Reading a nanobody interface on methionine–tRNA ligase, one swap at a time

Target, methionine–tRNA ligase (the sequence may be one domain of it): MISWQYFEKVEMRTGTITSVEDFPEAKNPSYKLTINFGSFGVKKSSAQVTKLYKKEELVNKQVVAVTNFPPKQIANFVSEVLVLGVILDNKDVVLLTPDKAVPNGKRIA
Binder, the starting nanobody: EVQLLESGGGLVQAGDSLRLSCAASGRPIETYTTGWFRQAPGKEREFVAAIGAYTDITYYADSVKGRFTISRDNAKNTVYLQMNSLKPEDTAIYYCAASSRNLGGKIVRAKRYDYWGQGTQVTVSS

Predicted complex (target, then binder):
Amino acid sequence: MISWQYFEKVEMRTGTITSVEDFPEAKNPSYKLTINFGSFGVKKSSAQVTKLYKKEELVNKQVVAVTNFPPKQIANFVSEVLVLGVILDNKDVVLLTPDKAVPNGKRIA
Amino acid sequence: EVQLLESGGGLVQAGDSLRLSCAASGRPIETYTTGWFRQAPGKEREFVAAIGAYTDITYYADSVKGRFTISRDNAKNTVYLQMNSLKPEDTAIYYCAASSRNLGGKIVRAKRYDYWGQGTQVTVSS
């Protein structure tokens, strides 16, 4: 069981995917995402979402990401945020998304 | 509910420019993905251009790329379609449409839009 204090330390915000690139250097099949978080800037992330999503359907999609992890080096790429998703039993990932369009950079509670 | 009203249509010659306006009321237009669709006589409604909610991400049909530009003015609560180098095949009724959904790349699909204007006629003579 966690306390409210621990939950508050996790900063989750909305962002819009603005570009998607293949990430062949990744160990597992992944895309490199560029995500606009509004006043919190543009951030990059790697995400293992290649099985269920084509690149063109991801551009303009809004997502939820944890924005306060330290950056992580993955091969020649620095992943700055963790995009949230549902991990299925077969390891496919379904993105966690707002159901309606929202402003970028809004905090999740 | 948002209500949409198109304007700016008319009769022009090939090579001319027109600017269509989609004025929104009831809700801020920036909270919606907004698209332009058109329907020529005897044809199915087709996608023209769209702009994402809260973003400047834009989409264009191949037939209009380089000639048409979609933009949004939040202060005027209006989305515009600037149509340059008009051709007779651009003749159609142009409809503005809006969706509050998080569409991603499905922004090009008419069935994803819940709110529609009445349409404005654009006629391009040779």

The target's site combines two strand segments, T16 to T18 and N60 to Q62, with helix residues E56 and E57, the loop residue V59, and a loop running from T97 to P103. It offers greasy patches (V59, V102, P103), polar side chains, and a positive charge at K100. Residues are numbered sequentially along each chain as shown.

The starting nanobody reaches this site with two loops. In CDR2, binder Y54 lies against target A101, V102 and P103, T55 against T16, I57 against T18 and N60, and Y59 against N60. In CDR3, binder S100, N102, G104 and G105 supply hydrogen bonds. Every complex here is a computer model, and every outcome is a prediction from such models, not a laboratory measurement. Each variant is compared with the parent sequence, meaning the best design so far. Try to guess each answer before reading it.

Q: The first variant is S100→D, in CDR3. Binder S100 hydrogen-bonds to target K100, and its backbone pairs with the backbone of target A101. What does an acidic side chain do here?

A: The swap is predicted to be advantageous, and D100 joins the parent sequence. The backbone pairing with A101 stays, while the hydrogen bond to target K100 becomes a salt bridge. Opposite charges probably suit this spot better than a neutral hydroxyl.

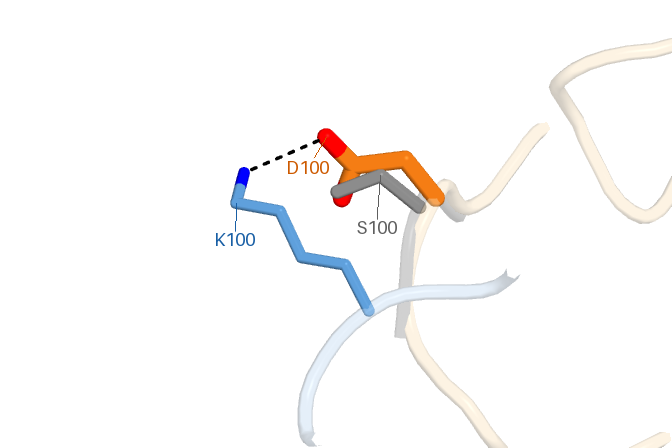
S100→D beside target K100, with the old side chain in gray, the new one in orange and the target in blue. The close-ups each come from a single predicted structure, whose polar contacts are dashed; the text follows the consensus of the predictions, so the two can differ.

Q: Next comes Y59→E, in CDR2. Binder Y59 lies against target N60, and its side chain hydrogen-bonds to the backbone of V59. Can a charged residue replace the ring?

A: The modelled interface deteriorates, so Y59 stays. The model cannot place E59 with any confidence. A likely reason is that a charged chain gains little beside greasy V59 and gives up the ring's broad surface.

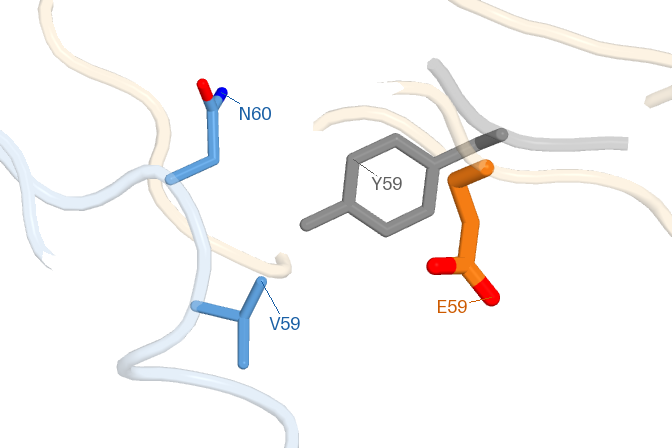
Y59→E beside target V59 and N60.

Q: Y59→I tests the same position with a side chain that is greasy but not aromatic. Is greasiness enough?

A: It is expected to reduce affinity, and the parent sequence is unchanged. I59 only grazes target V59, and elsewhere binder N102 loses a backbone pairing with target D99. The smaller, ringless side chain probably covers too little of the surface.

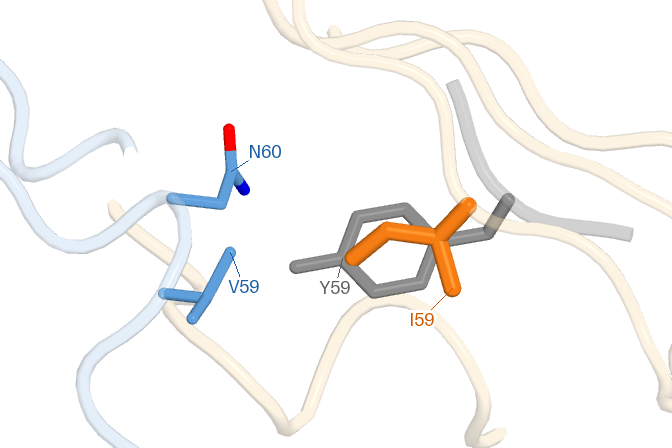
Y59→I beside target V59 and N60.

Q: Two swaps arrive together: Y59→F + R101→K. The first removes only the tyrosine's hydroxyl, and with it the hydrogen bond to the V59 backbone. The second exchanges one positive residue for another in CDR3, where R101 has slight contact with target D99, K100 and A101. What does the pair do?

A: The pair is predicted to stabilize the complex, and both swaps enter the parent sequence. F59 now rests on both V59 and N60, while K101 keeps the same light contacts as R101. A purely greasy ring may suit V59, but the two swaps were not separated, so neither can claim the gain.

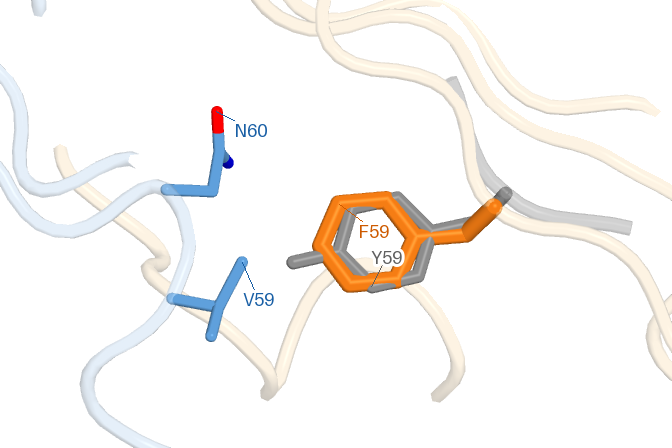
Y59→F + R101→K, showing position 59 beside target V59 and N60.

Q: G52→K puts a long, charged side chain in CDR2, where G52 merely brushes target N60. Is there room for it?

A: The variant is predicted to be strongly damaging, and G52 remains. K52 has no reliably modelled position. Its bulk and charge are probably hard to accommodate where glycine has no side chain at all.

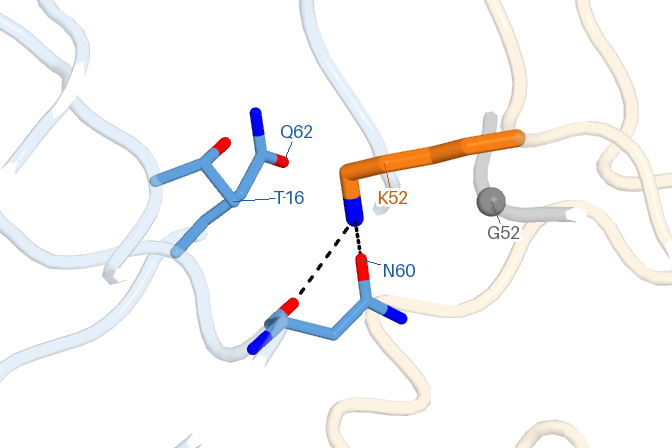
G52→K near target T16, N60 and Q62.

Q: D100→S reverses the first swap, now with F59 and K101 in place. Binder D100 holds a salt bridge to target K100 and a backbone pairing with A101. Does the acid still matter?

A: Affinity is expected to fall, so D100 stays. S100 keeps the backbone pairing but makes no side-chain contact with target K100. The missing charge attraction is the probable cause.

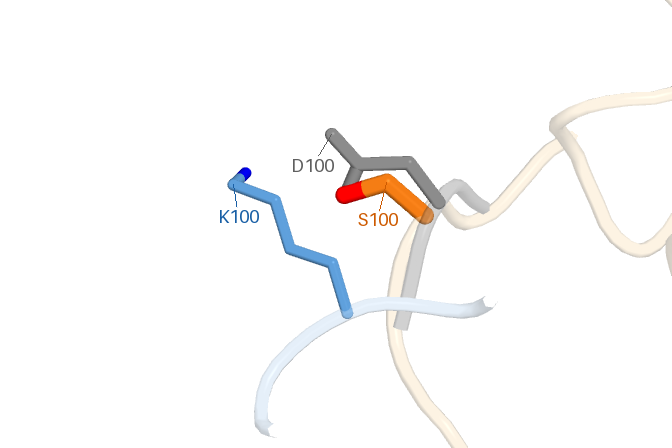
D100→S beside target K100.

Q: N102→G strips a CDR3 side chain down to nothing. Binder N102 lies against target Q62, its side chain hydrogen-bonds to the backbones of Q62 and P98, and its own backbone pairs with that of D99. How much depends on it?

A: The modelled interface deteriorates, and N102 is kept. G102 retains only a faint touch on target A101. Glycine has no polar side chain with which to replace the lost hydrogen bonds, which probably explains the drop.

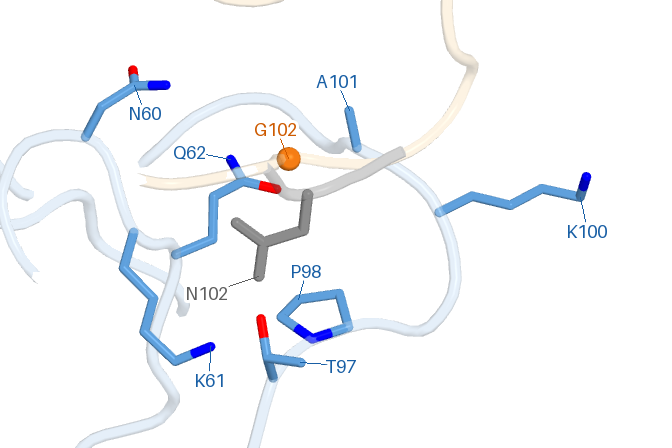
N102→G near target Q62, P98 and K100.

Q: Another pair follows: F59→H + I107→F. Binder F59 rests on target V59 and N60, while I107, in CDR3, lightly touches N60. Can an aromatic residue at 107 make up for a more polar ring at 59?

A: No. The pair is predicted to destabilize the complex severely, and neither swap is kept. F107 does settle against N60, but H59 has only slight contact with V59 and N60, and binder I57 loses its hold on N60. Histidine's polarity may suit V59 poorly, though the pair cannot show which swap does the harm.

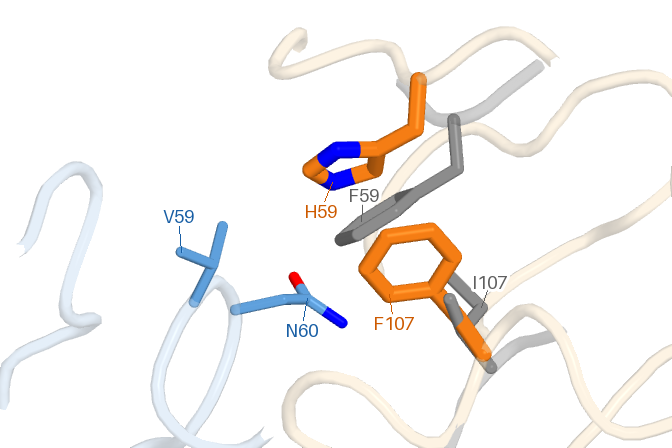
F59→H + I107→F beside target V59 and N60.

Q: K101→Y trades a positive chain for an aromatic one. Binder K101 has only light contact with target D99, K100 and A101. Does a ring find more to do?

A: The swap is predicted to be tolerated, with no real change, so K101 stays in the parent sequence. Y101 rests more firmly on target K100, yet this brings no predicted gain. The contacts do not say why.

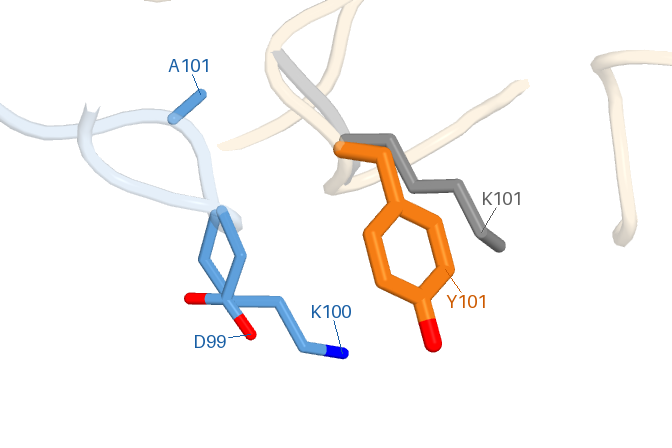
K101→Y beside target D99, K100 and A101.

Q: F59→S leaves a small polar side chain where the ring covers target V59 and N60. What becomes of the patch?

A: This variant is expected to reduce affinity greatly, and F59 remains. S59 has no lasting contact with the target, and the backbone hydrogen bond from binder G104 to N60 also disappears. Serine is probably too small and too polar to cover V59.

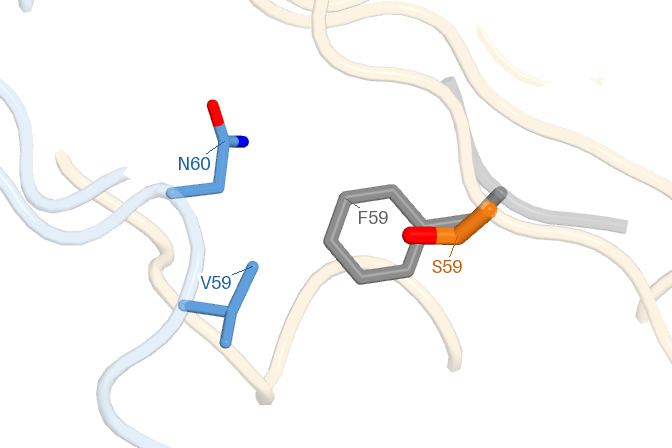
F59→S beside target V59 and N60.

Q: Y54→D moves to the other end of CDR2, where binder Y54 lies across target A101, V102 and P103. Could an acid serve there?

A: The modelled interface deteriorates sharply, so Y54 is retained. D54 cannot be placed with confidence. A small charged group is a poor substitute for a ring against a largely greasy surface, which is the likeliest reason.

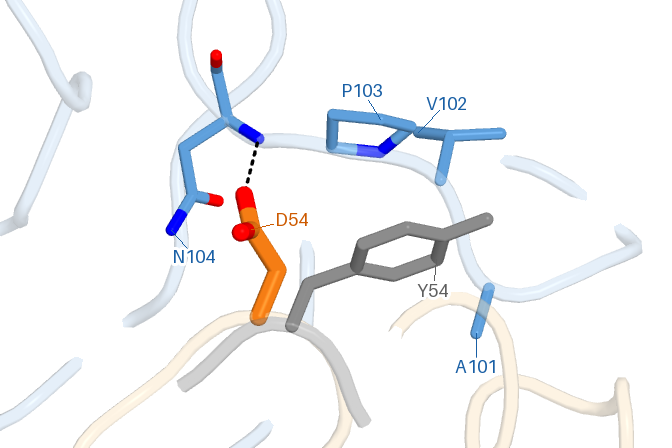
Y54→D near target A101, V102 and P103.

Q: G52→K + Y54→G brings back the lysine seen earlier and also removes the tyrosine that covers A101, V102 and P103. Does removing the ring make the lysine acceptable?

A: The pair is predicted to be severely damaging, and the parent sequence stands. Neither K52 nor G54 has a dependable modelled position. G52→K is harmful by itself, so this result cannot show what Y54→G contributes.

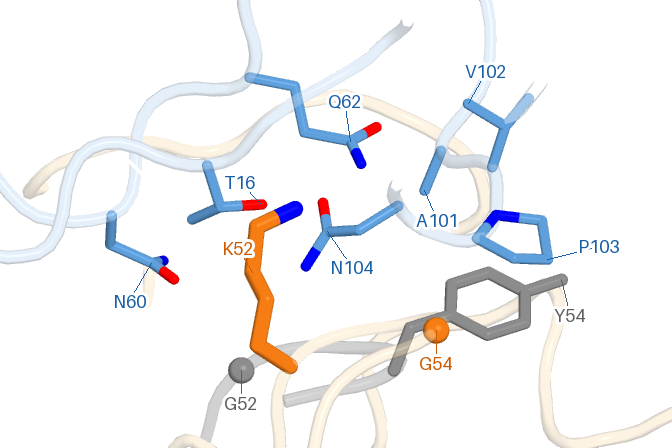
G52→K + Y54→G near target N60, A101, V102 and P103.

Q: Y54→R offers a long side chain in place of the ring, so reach is not lacking. Can it hold the same three target residues?

A: A large loss of affinity is expected, and Y54 stays once more. R54 keeps contact with P103 but loses A101 and V102. Its positive charge probably gains little from this greasy patch.

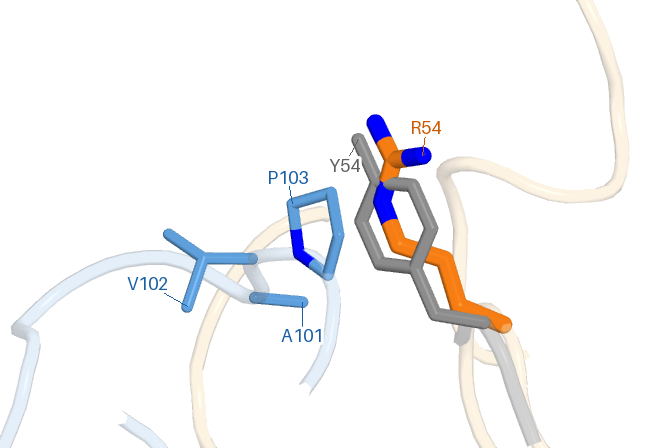
Y54→R beside target A101, V102 and P103.

Q: G52→N is a gentler test of the glycine that brushes target N60: a modest, uncharged, polar side chain. Does it fit where lysine did not?

A: It is predicted to be damaging, so G52 remains. N52 does gain a hydrogen bond to N60, but binder T55 loses T16, I57 loses N60 and F59 loses V59. Any side chain here may crowd the loop, making one new bond a poor trade.

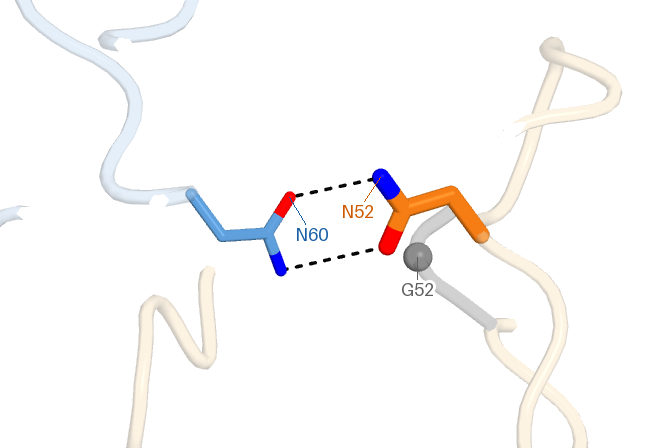
G52→N beside target N60.

Q: N102→Y replaces the asparagine that bonds to the Q62 and P98 backbones with a much larger aromatic residue. Can size stand in for a compact polar group?

A: The variant is predicted to destabilize the complex strongly, and N102 is kept. Y102 has no trustworthy position in the model. The bulky ring probably does not fit where the smaller amide does.

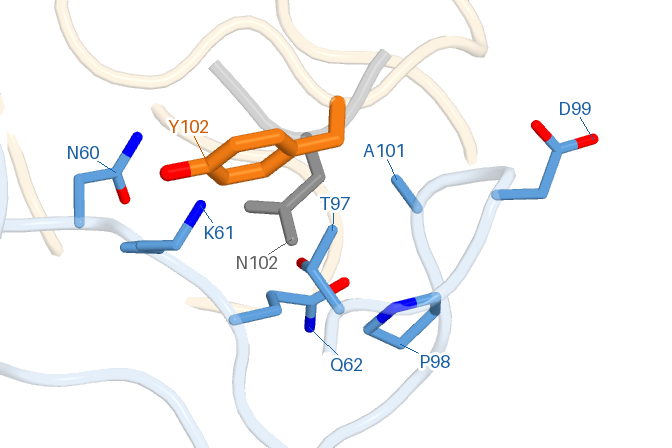
N102→Y near target Q62, P98 and D99.

Q: T33→S trims a methyl group in CDR1. Binder T33 has no steady contact with the target. Can such a remote, modest swap matter?

A: It is predicted to be advantageous, and S33 joins the parent sequence. Yet S33 has no steady target contact either, so the interface offers no explanation for the gain.

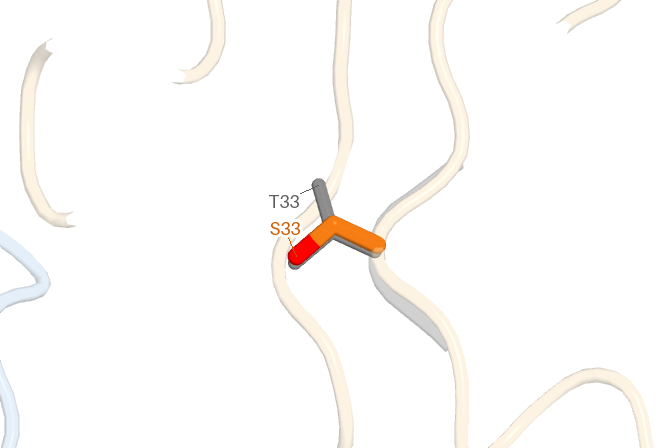
T33→S, with no target residue close enough to be drawn.

Q: V108→T makes a CDR3 residue more polar while keeping its size similar. Binder V108 has no steady contact with the target. Does anything change?

A: The swap is predicted to be tolerated, leaving the outcome about level, and V108 stays. T108 also lacks steady contact. Binder D100 does lie more closely against target K100, but without a predicted benefit.

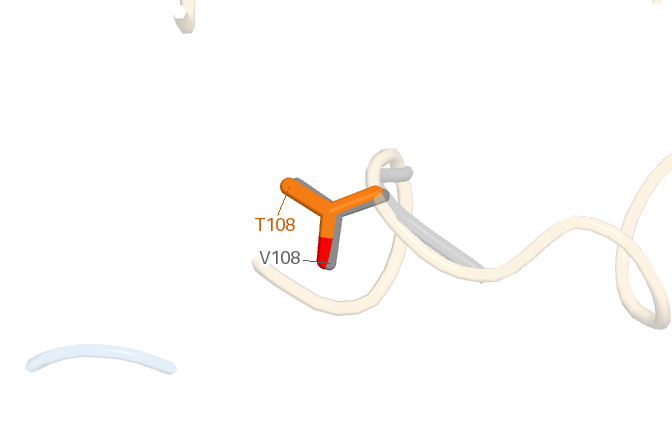
V108→T, with no target residue close enough to be drawn.

Q: D100→W sets a large aromatic residue against the acid that forms the salt bridge with target K100. Can more surface outweigh a charge?

A: The modelled interface deteriorates, so D100 remains. W100 covers K100 and A101, keeps the backbone pairing with A101 and adds a side-chain hydrogen bond to that residue's backbone. Even so, the salt bridge is gone, and its loss probably outweighs the new contacts.

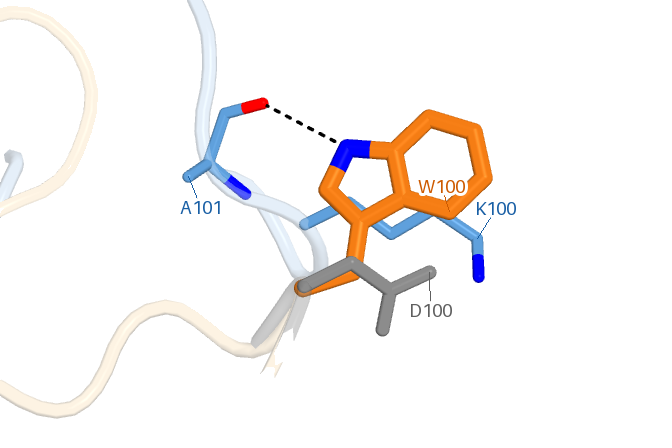
D100→W beside target K100 and A101.

Q: T31→Y + D100→T joins a CDR1 swap to another at position 100. Binder T31 has slight contact with target A101, and D100 holds its salt bridge. Does the pair help?

A: It is expected to reduce affinity, and neither swap is carried forward. Y31 touches A101 as lightly as T31 did, while T100 keeps only the backbone pairing. The lost charge attraction is a plausible reason, although T31→Y was not tested alone.

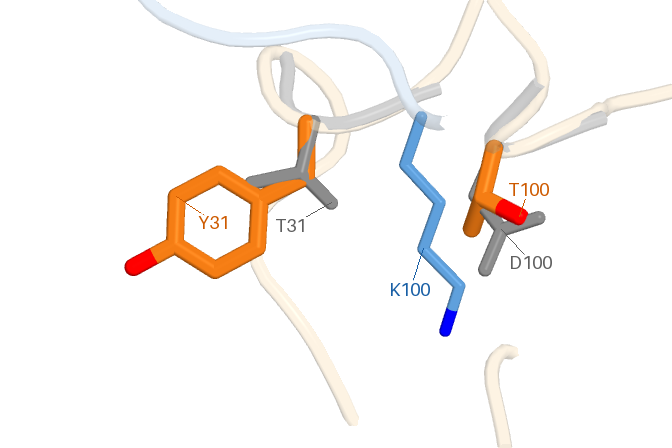
T31→Y + D100→T, showing target K100.

The overall best is therefore the start plus S100→D, Y59→F, R101→K and T33→S. It is predicted to be far better than the starting nanobody, with moderate confidence in its modelled interface: EVQLLESGGGLVQAGDSLRLSCAASGRPIETYSTGWFRQAPGKEREFVAAIGAYTDITFYADSVKGRFTISRDNAKNTVYLQMNSLKPEDTAIYYCAASDKNLGGKIVRAKRYDYWGQGTQVTVSS

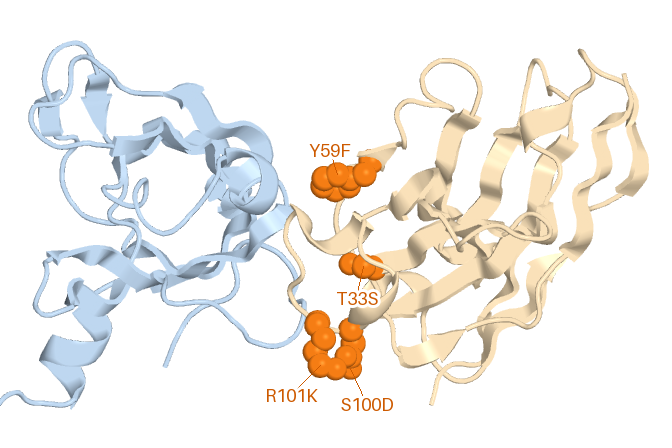
The whole final complex, with the target in pale blue, the binder in pale orange and the side chains that differ from the start as orange spheres.

What does this target want from a binder? At 100, the predictions favor an acid facing target K100: serine and tryptophan do worse, as does threonine when paired with T31→Y. At 59, they favor a large aromatic ring over V59 and N60. Phenylalanine is in the best design, but its edge over tyrosine is unproven because R101→K came with it. Glutamate, isoleucine and serine all do worse there, and so does histidine alongside I107→F.

At 54, the predictions favor keeping tyrosine against A101, V102 and P103 and avoiding aspartate or arginine; glycine was tested only beside a harmful swap. At 102, they favor asparagine, compact and polar, over glycine or tyrosine. At 52, glycine is best left alone, since both lysine and asparagine do worse.

Binder T55 and I57 add contacts with T16, T18 and N60, while G104 and G105 contribute backbone hydrogen bonds; none of these four was swapped. Positions 101 and 108 look more forgiving in the swaps tested singly. Serine at 33 is favored for reasons the contacts do not reveal. The broader lesson is to match each patch's chemistry and not simply count new contacts: the asparagine at 52 and the tryptophan at 100 both gain some, yet both are predicted to weaken binding.